# A minibinder against a Lactobacillaceae phosphoribosyltransferase

The binder covered a largely helical surface of a Lactobacillaceae phosphoribosyltransferase, where a hydrophobic patch lay between charged residues on one side and an exposed tyrosine on the other. All structures and binding effects described here were computed, and none was measured.

Target sequence: MCLDCQRWQRTKQLLHNQALYRYKTPAMVDFFERYKFHGDYRLRWVFAATYQKLVRQYPRRQWLYVPIPVDKETFANRGFNQVVGLCPELRLTNCLRVIQTKGRIKQSHKNRIERLQTPQPFALNATVDLHNKQIVLLDDIYTTGQTLYHAQAVLVAAGARVVRAVTLAR

Starting binder: MEDKIFEKVLKEIKEAYKKGSDEEEFLKLLRKVIKLYKDRKLSDKQADKLYEYLAKFQEKLVN

A model of the two together, with the target as the first chain:
Amino acid sequence: MCLDCQRWQRTKQLLHNQALYRYKTPAMVDFFERYKFHGDYRLRWVFAATYQKLVRQYPRRQWLYVPIPVDKETFANRGFNQVVGLCPELRLTNCLRVIQTKGRIKQSHKNRIERLQTPQPFALNATVDLHNKQIVLLDDIYTTGQTLYHAQAVLVAAGARVVRAVTLAR
Amino acid sequence: MEDKIFEKVLKEIKEAYKKGSDEEEFLKLLRKVIKLYKDRKLSDKQADKLYEYLAKFQEKLVN
């Protein structure tokens, strides 16, 4: 594989991620299908206590808890942010938003087969100062790391000193 | 909505918890409850109760 692909892996290793379960089991696949894609909010209670216990290993006095946001369409269809649902007792720093896309990528004859890299999906809300802060990113599932990697990039560009991650599954 | 199904599965979860069953058994029972609720074999209240006991089981596994 190319050097750029290995660069992804090095960044991924720098982003320390803790997870409770492996995603590739039938039960976890079924859980995420129902919870995340069919909106069964009740399922959050099965894991919420232990997810929050894992997050609290990063003391809130020293770490900001930043959840991965959902876009407006997903929220309207699902009815909740699946990450926020796992941590009802945590004080969250909701400093990330999903960038609204309005068809700005025109596919016309651009191009070559140069495969588009996934564009940055996140931006900061304007009111938060992250300079020299320590951050725990919260998400429900780590698959390729791409979501967390994009979020980390935004936070680091805004001056965050340390970024870690906690997910329910990997 | 069959109360007989609910009581049988609740007993299964409670017994697995008391025996100190492992993660594999927890995941098996979680999957069973998810399927029963998806198939409309459990009311909302019954599913809530089963999720509560599954949560206790999961917490014991993780300590």

The 63-residue binder met this surface with its second and third helices. The target's hydrophobic patch included Leu43, Val46 and Phe47, with Asp30, Arg34, Asp40 and Arg42 toward one side and Tyr21 and Thr50 toward the other. A script chose the mutations and applied them to the reference, meaning the best design so far, initially the starting binder.

## Y51K

Binder Tyr51, in helix 3, hydrogen-bonded to target Asp40 and lay against target Arg42, Leu43 and Val46. With Y51K, predicted binding weakened. The lysine kept those neighbours and formed a salt bridge with Asp40, but a flexible chain probably covered the hydrophobic surface less well than a ring. Tyrosine stayed.

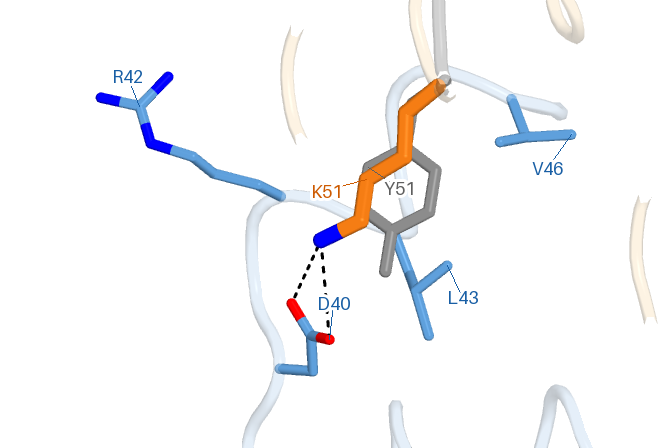
Y51K beside target Asp40, Arg42, Leu43 and Val46, with the old side chain gray, the new one orange and target residues blue. Here and below, any dashes link polar atoms that lie close in one sampled model; some don't hold up in repeat predictions, and the text doesn't count them.

## L30I + D48G

Binder Leu30, in helix 2, rested on target Val46 and Phe47, while Asp48, in helix 3, formed a salt bridge with target Arg42. Modelled binding was greatly diminished by L30I + D48G, and no reliable complex emerged. Isoleucine branches closer to the backbone, and glycine both removes the charge and destabilizes helices, so either could have been responsible. Neither was kept.

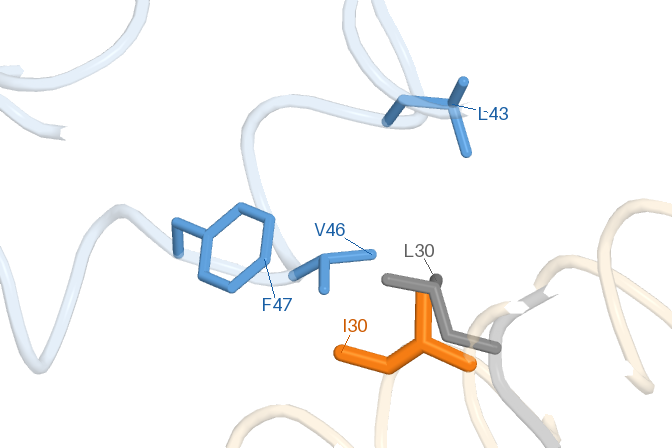
L30I with target Leu43, Val46 and Phe47.

## R31F + Y51I

Binder Arg31, in helix 2, lay across target Pro26 and Ala27 and paired with target Asp30; Tyr51 spanned target Asp40, Arg42, Leu43 and Val46. R31F + Y51I was predicted to make the binder far less potent and was discarded. The binder's placement was too uncertain to read contacts from. Losing the charge pair, the tyrosine ring or both may have mattered.

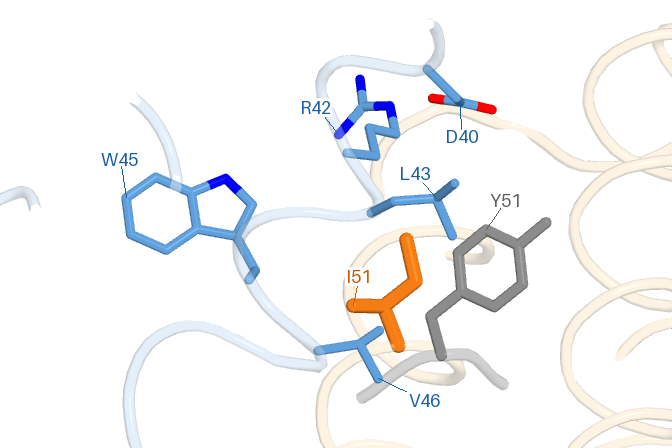
Y51I with target Asp40, Arg42, Leu43, Trp45 and Val46.

## L54I + A55Y

In the binder's third helix, Leu54 grazed target Val46 and Ala55 sat against it. Computed binding after L54I + A55Y deteriorated sharply, leaving no trustworthy arrangement of the two proteins. A tyrosine may not have fitted in the space of an alanine, although the isoleucine could also have contributed. The reference stood.

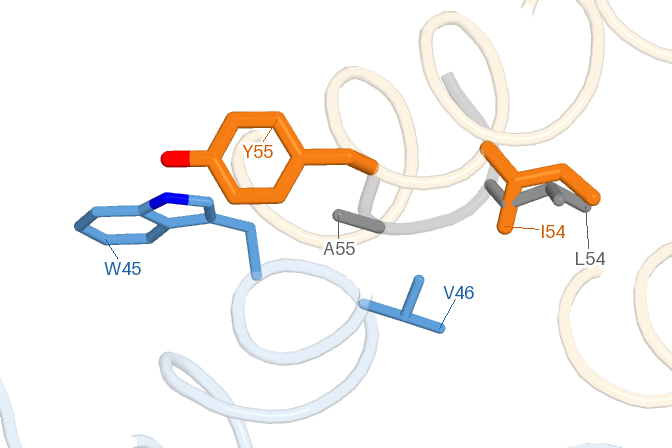
A55Y and L54I near target Trp45 and Val46.

## F26E

Binder Phe26, in helix 2, nestled against target Tyr21, Val46 and Phe47. With F26E, predicted binding weakened greatly. The glutamate only brushed Val46, and binder Gln58 lost its packing against target Tyr21 and Thr50. New hydrogen bonds elsewhere did not compensate. A carboxylate is costly to strip of water and was probably a poor match for this nonpolar site, so phenylalanine stayed.

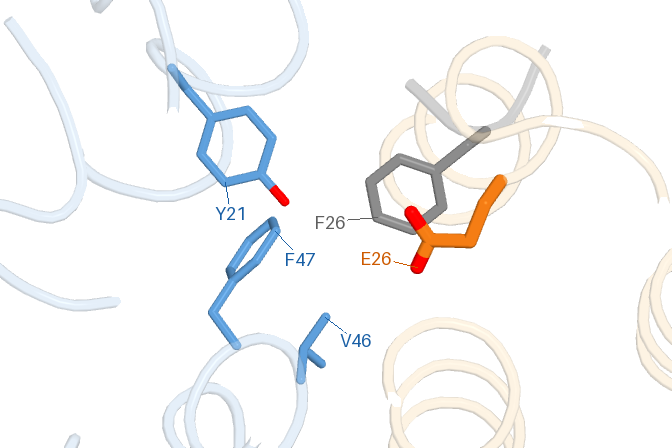
F26E with target Tyr21, Val46 and Phe47.

## V62H

Binder Val62, near the end of helix 3, touched target Thr50. Modelled binding was enhanced by V62H. The histidine retained that contact and added a hydrogen bond to target Tyr21, although binder Leu30 and Gln58 lost some packing. A longer, polar side chain apparently suited this edge of the site, reaching a partner that valine could not. This design became the reference.

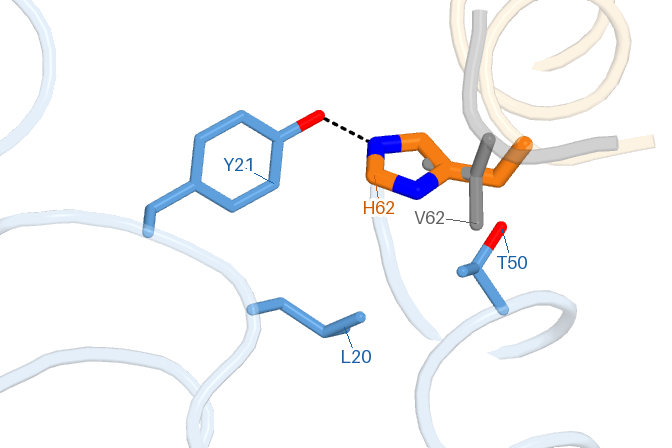
V62H with target Leu20, Tyr21 and Thr50.

## Y51E

Binder Tyr51 still bonded to target Asp40 and covered target Arg42, Leu43 and Val46. Y51E was predicted to leave the binder less potent than the reference and was dropped. The glutamate formed a salt bridge with Arg42 but lost the other partners. With either charge at this position, an ion pair seemed a poor exchange for the broad tyrosine ring.

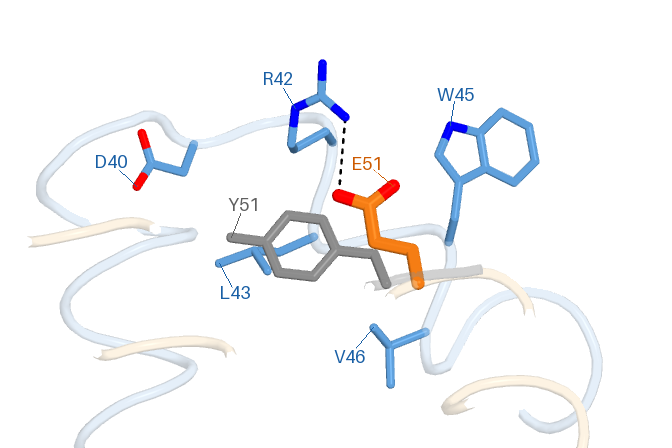
Y51E with target Asp40, Arg42, Leu43, Trp45 and Val46.

## D44S + Y51H

Binder Asp44, in helix 3, now barely reached target Arg42, while Tyr51 held its place between target Asp40 and Val46. Computed binding after D44S + Y51H deteriorated greatly. The binder shifted, and its Asp48 no longer lay against Arg42. Histidine kept the packing partners of tyrosine but not the bond to Asp40. The smaller ring may have seated less well, though the serine's effect could not be separated. Both were rejected.

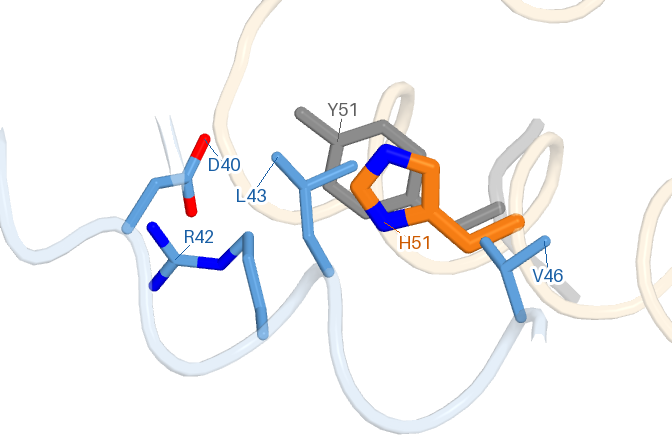
Y51H with target Asp40, Arg42, Leu43 and Val46.

## Q58E + N63A

Binder Gln58, in helix 3, hydrogen-bonded to target Tyr21 and Thr50 and touched target Phe47; the terminal Asn63 skimmed target Lys53. With Q58E + N63A, predicted binding improved. Glutamate kept the hydrogen bonds and also packed against Tyr21 and Thr50, while alanine remained peripheral. Binder Phe26, Leu27 and Asp44 gained packing too. A carboxylate may accept bonds from these hydroxyls better than an amide, but neither mutation was tested alone. Both entered the reference.

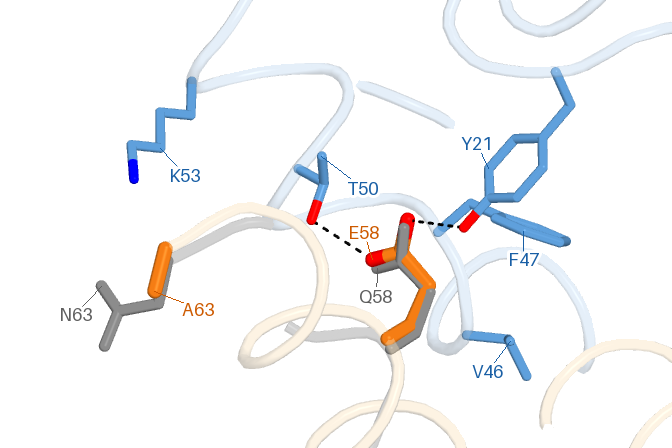
Q58E and N63A with target Tyr21, Val46, Phe47, Thr50 and Lys53.

## Y37I + E58D

Binder Tyr37, in helix 2, made only glancing contact with target Asp40 and Arg42, while Glu58 bonded to target Tyr21 and Thr50. Modelled binding was enhanced by Y37I + E58D, and both were carried forward. Isoleucine stayed marginal and aspartate kept the partners of glutamate. Binder His62 now lay against target Leu20 and bonded to its backbone, perhaps because the shorter acid let this end of the helix settle differently. Some packing elsewhere was lost, as was the bond from binder Tyr51 to target Asp40, suggesting that this bond was dispensable.

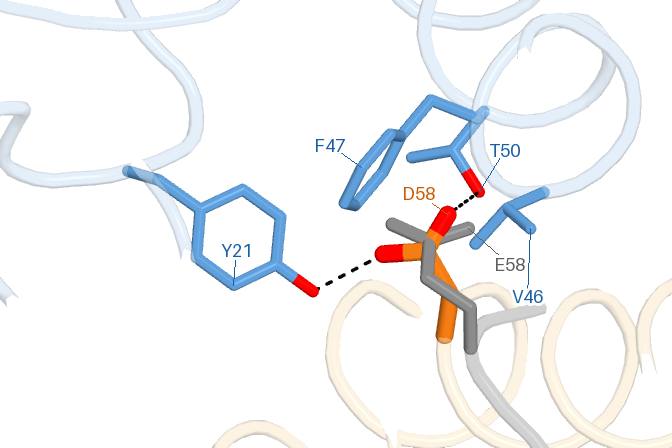
E58D with target Tyr21, Val46, Phe47 and Thr50.

## D58H

Binder Asp58 bonded to target Tyr21 and Thr50 and packed beside target Phe47. D58H was predicted to make the binder less potent. Histidine kept all the same partners, and contacts elsewhere were both gained and lost, so the contacts offered no clear explanation. A carboxylate may simply have been the better acceptor for the hydroxyls. Aspartate stayed.

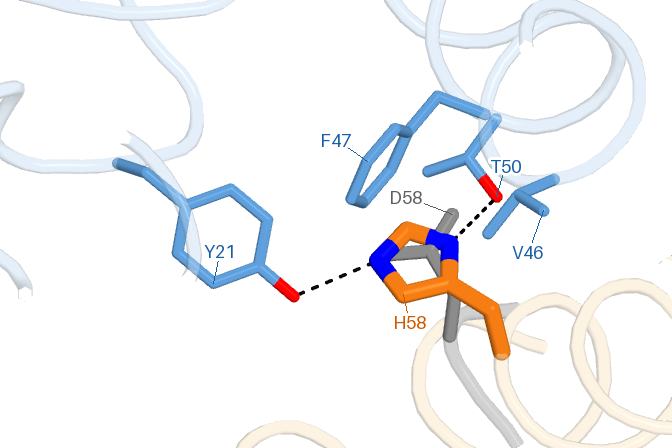
D58H with target Tyr21, Val46, Phe47 and Thr50.

## L27V + E59F

Binder Leu27, in helix 2, reached target Tyr21, Ala27 and Met28, and Glu59, in helix 3, leaned on target Ala49. Computed binding after L27V + E59F deteriorated severely, with no dependable binding mode. Valine may have been too short to span the leucine's site, or phenylalanine too bulky at the rim. The pair was discarded.

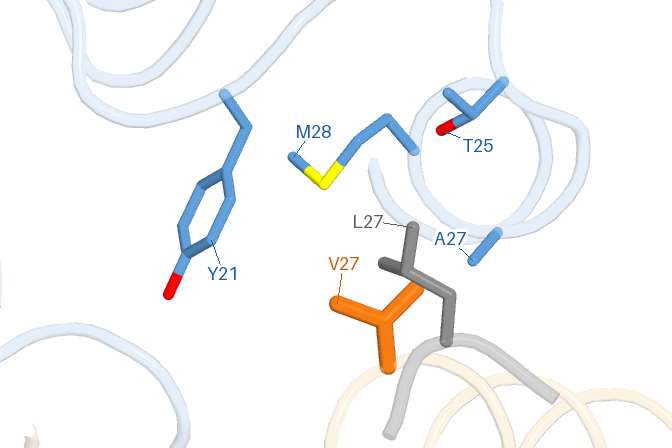
L27V with target Tyr21, Thr25, Ala27 and Met28.

## R31K + E59K

Binder Arg31 paired with target Asp30 and covered target Pro26 and Ala27, while Glu59 touched target Ala49. With R31K + E59K, predicted binding held steady. Lys31 reproduced the arginine's contacts, and Lys59 only grazed target Thr50. Although some contacts elsewhere lapsed, either basic residue seemed to serve at position 31, and charge seemed to matter little at 59. The reference was unchanged.

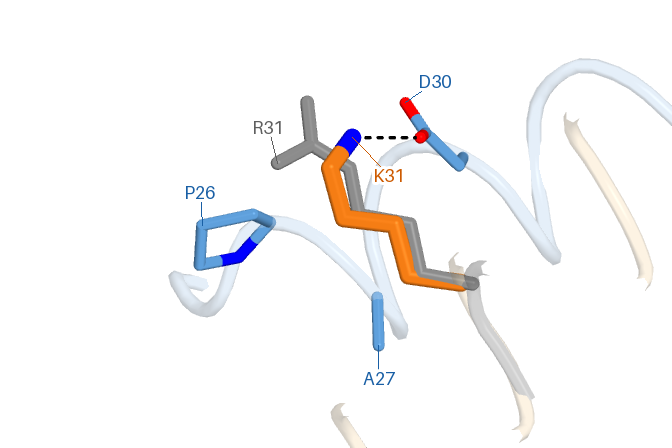
R31K with target Pro26, Ala27 and Asp30.

## L54R + H62D

Binder Leu54 now packed against target Val46, and His62 engaged target Leu20, Tyr21 and Thr50. Modelled binding was greatly diminished by L54R + H62D, and the binder could not be placed with confidence. Arginine brought a charge toward the hydrophobic patch, while aspartate lacked the reach and ring of histidine. Either could explain the loss, and neither was kept.

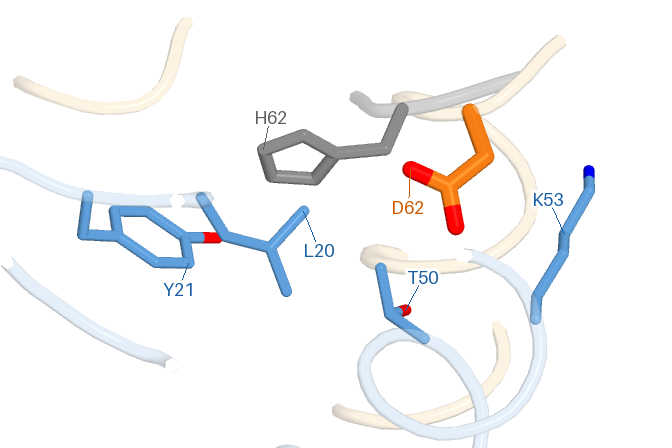
H62D, with the variant laid onto the earlier design's pose, beside target Leu20, Tyr21, Thr50 and Lys53.

## D48A + L54A

Binder Asp48 formed a salt bridge with target Arg42, and Leu54 rested on target Val46. D48A + L54A was predicted to make the binder far less potent and was rejected. Ala48 had no stable partner, although binder Asp44 took up a salt bridge with Arg42. Ala54 still touched Val46, but binder Tyr51 no longer did. Trimming both side chains probably loosened helix 3 on the target.

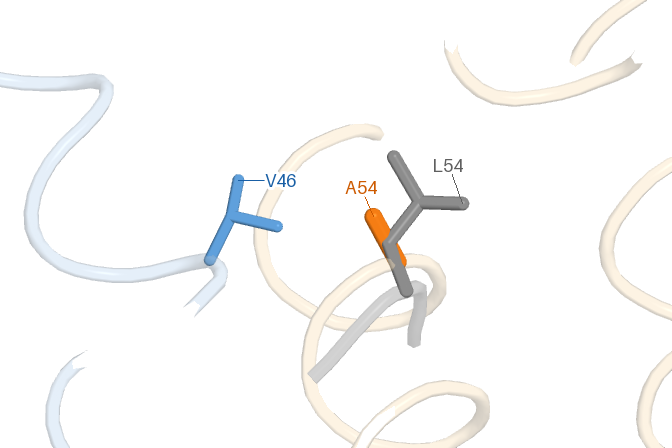
L54A with target Val46.

## L30V + D48S

Binder Leu30 lay against target Phe47, with Asp48 again paired with target Arg42. Computed binding after L30V + D48S deteriorated, so the reference stood. Valine lost Phe47 and only brushed target Val46, while serine scarcely reached Arg42. Both replacements appeared too short for their partners, and their shares of the loss could not be told apart.

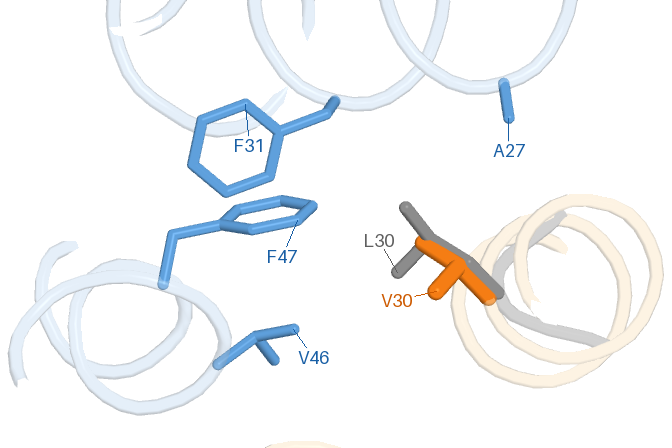
L30V with target Ala27, Phe31, Val46 and Phe47.

## A55F

The methyl group of binder Ala55 sat against target Val46. With A55F, predicted binding weakened greatly. The ring lay against target Ala49 instead, and binder His62 lost its bond to the backbone of target Leu20. As with tyrosine earlier, a large side chain probably could not fit where the helix approached the target so closely. Alanine stayed.

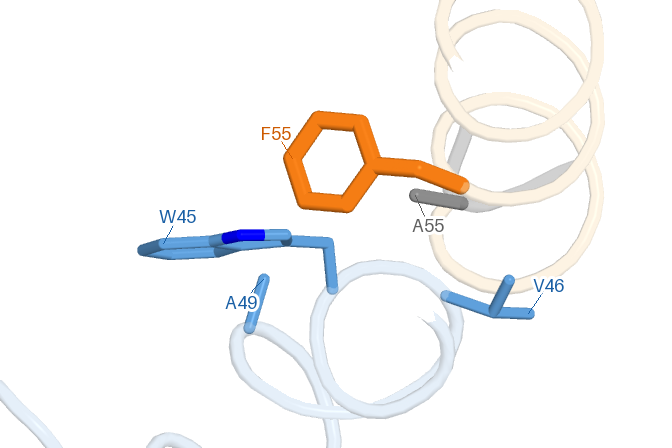
A55F with target Trp45, Val46 and Ala49.

## E59Q

Binder Glu59 touched target Ala49 at the rim of the site. Modelled binding was essentially unaffected by E59Q. Glutamine made the same contact, which suggested that the negative charge contributed little here. The reference kept glutamate.

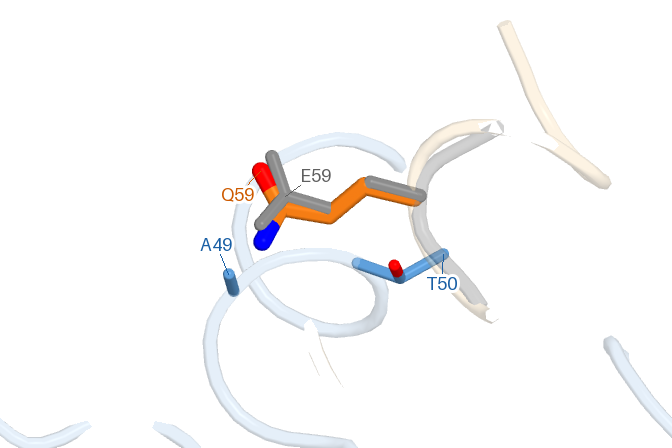
E59Q with target Ala49 and Thr50.

## E23V + I37V

In the binder's second helix, Glu23 lay against target Tyr21, and Ile37 skimmed target Arg34, Asp40 and Leu43. E23V + I37V was predicted to leave the binder about as potent as the reference and was not adopted. Val23 still touched Tyr21, and Val37 remained marginal. Contacts elsewhere shifted in both directions, and both positions appeared fairly tolerant.

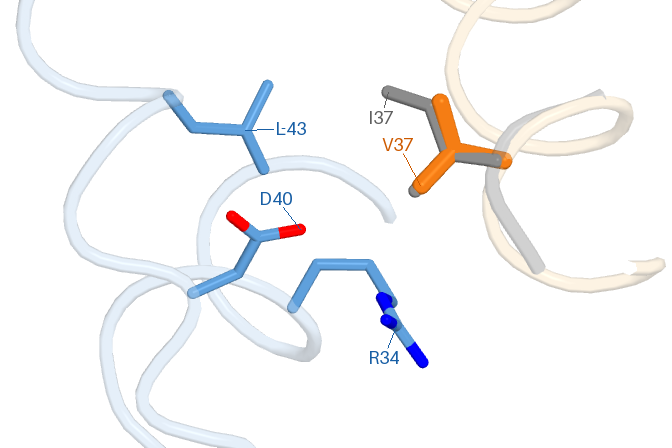
I37V with target Arg34, Asp40 and Leu43.

## The final design

The best design was the one produced by Y37I + E58D, which differed from the start by Y37I + Q58D + V62H + N63A. Its predicted binding was far better than that of the starting binder, and its interface was modelled with confidence.

Final binder: MEDKIFEKVLKEIKEAYKKGSDEEEFLKLLRKVIKLIKDRKLSDKQADKLYEYLAKFDEKLHA

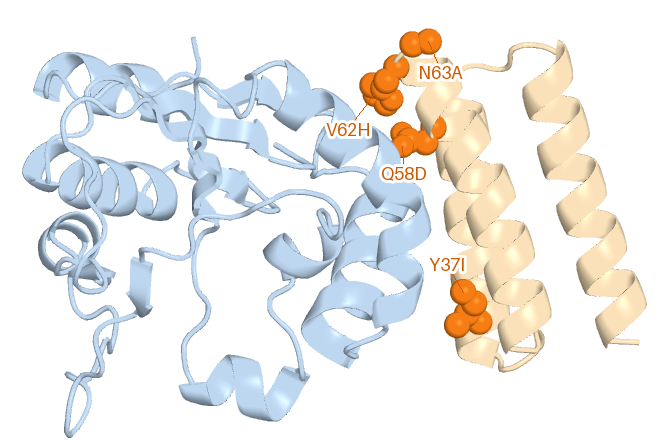
The whole final complex, with the target pale blue, the binder pale orange and side chains that differ from the start as orange spheres.

## What this target wants from a binder

The predictions favored a well-fitted hydrophobic centre: binder Phe26 against target Tyr21 and Phe47, Tyr51 across target Arg42, Leu43 and Val46, and a small Ala55 against Val46. They also favored keeping binder leucines 27, 30 and 54, though these were only mutated alongside other residues.

Around that centre, they favored matched polar groups. These were an acid at binder position 58 for the hydroxyls of target Tyr21 and Thr50, and histidine at 62 for target Leu20 and Tyr21. With less direct evidence, they favored a basic residue at 31 for target Asp30 and aspartate at 48 for target Arg42. Binder positions 23, 37 and 59 allowed some variation.

The changes to avoid, according to the predictions, were charges in place of the aromatic rings at binder positions 26 and 51, even when a salt bridge resulted, bulk at 55, and probably shorter side chains in place of the interface leucines.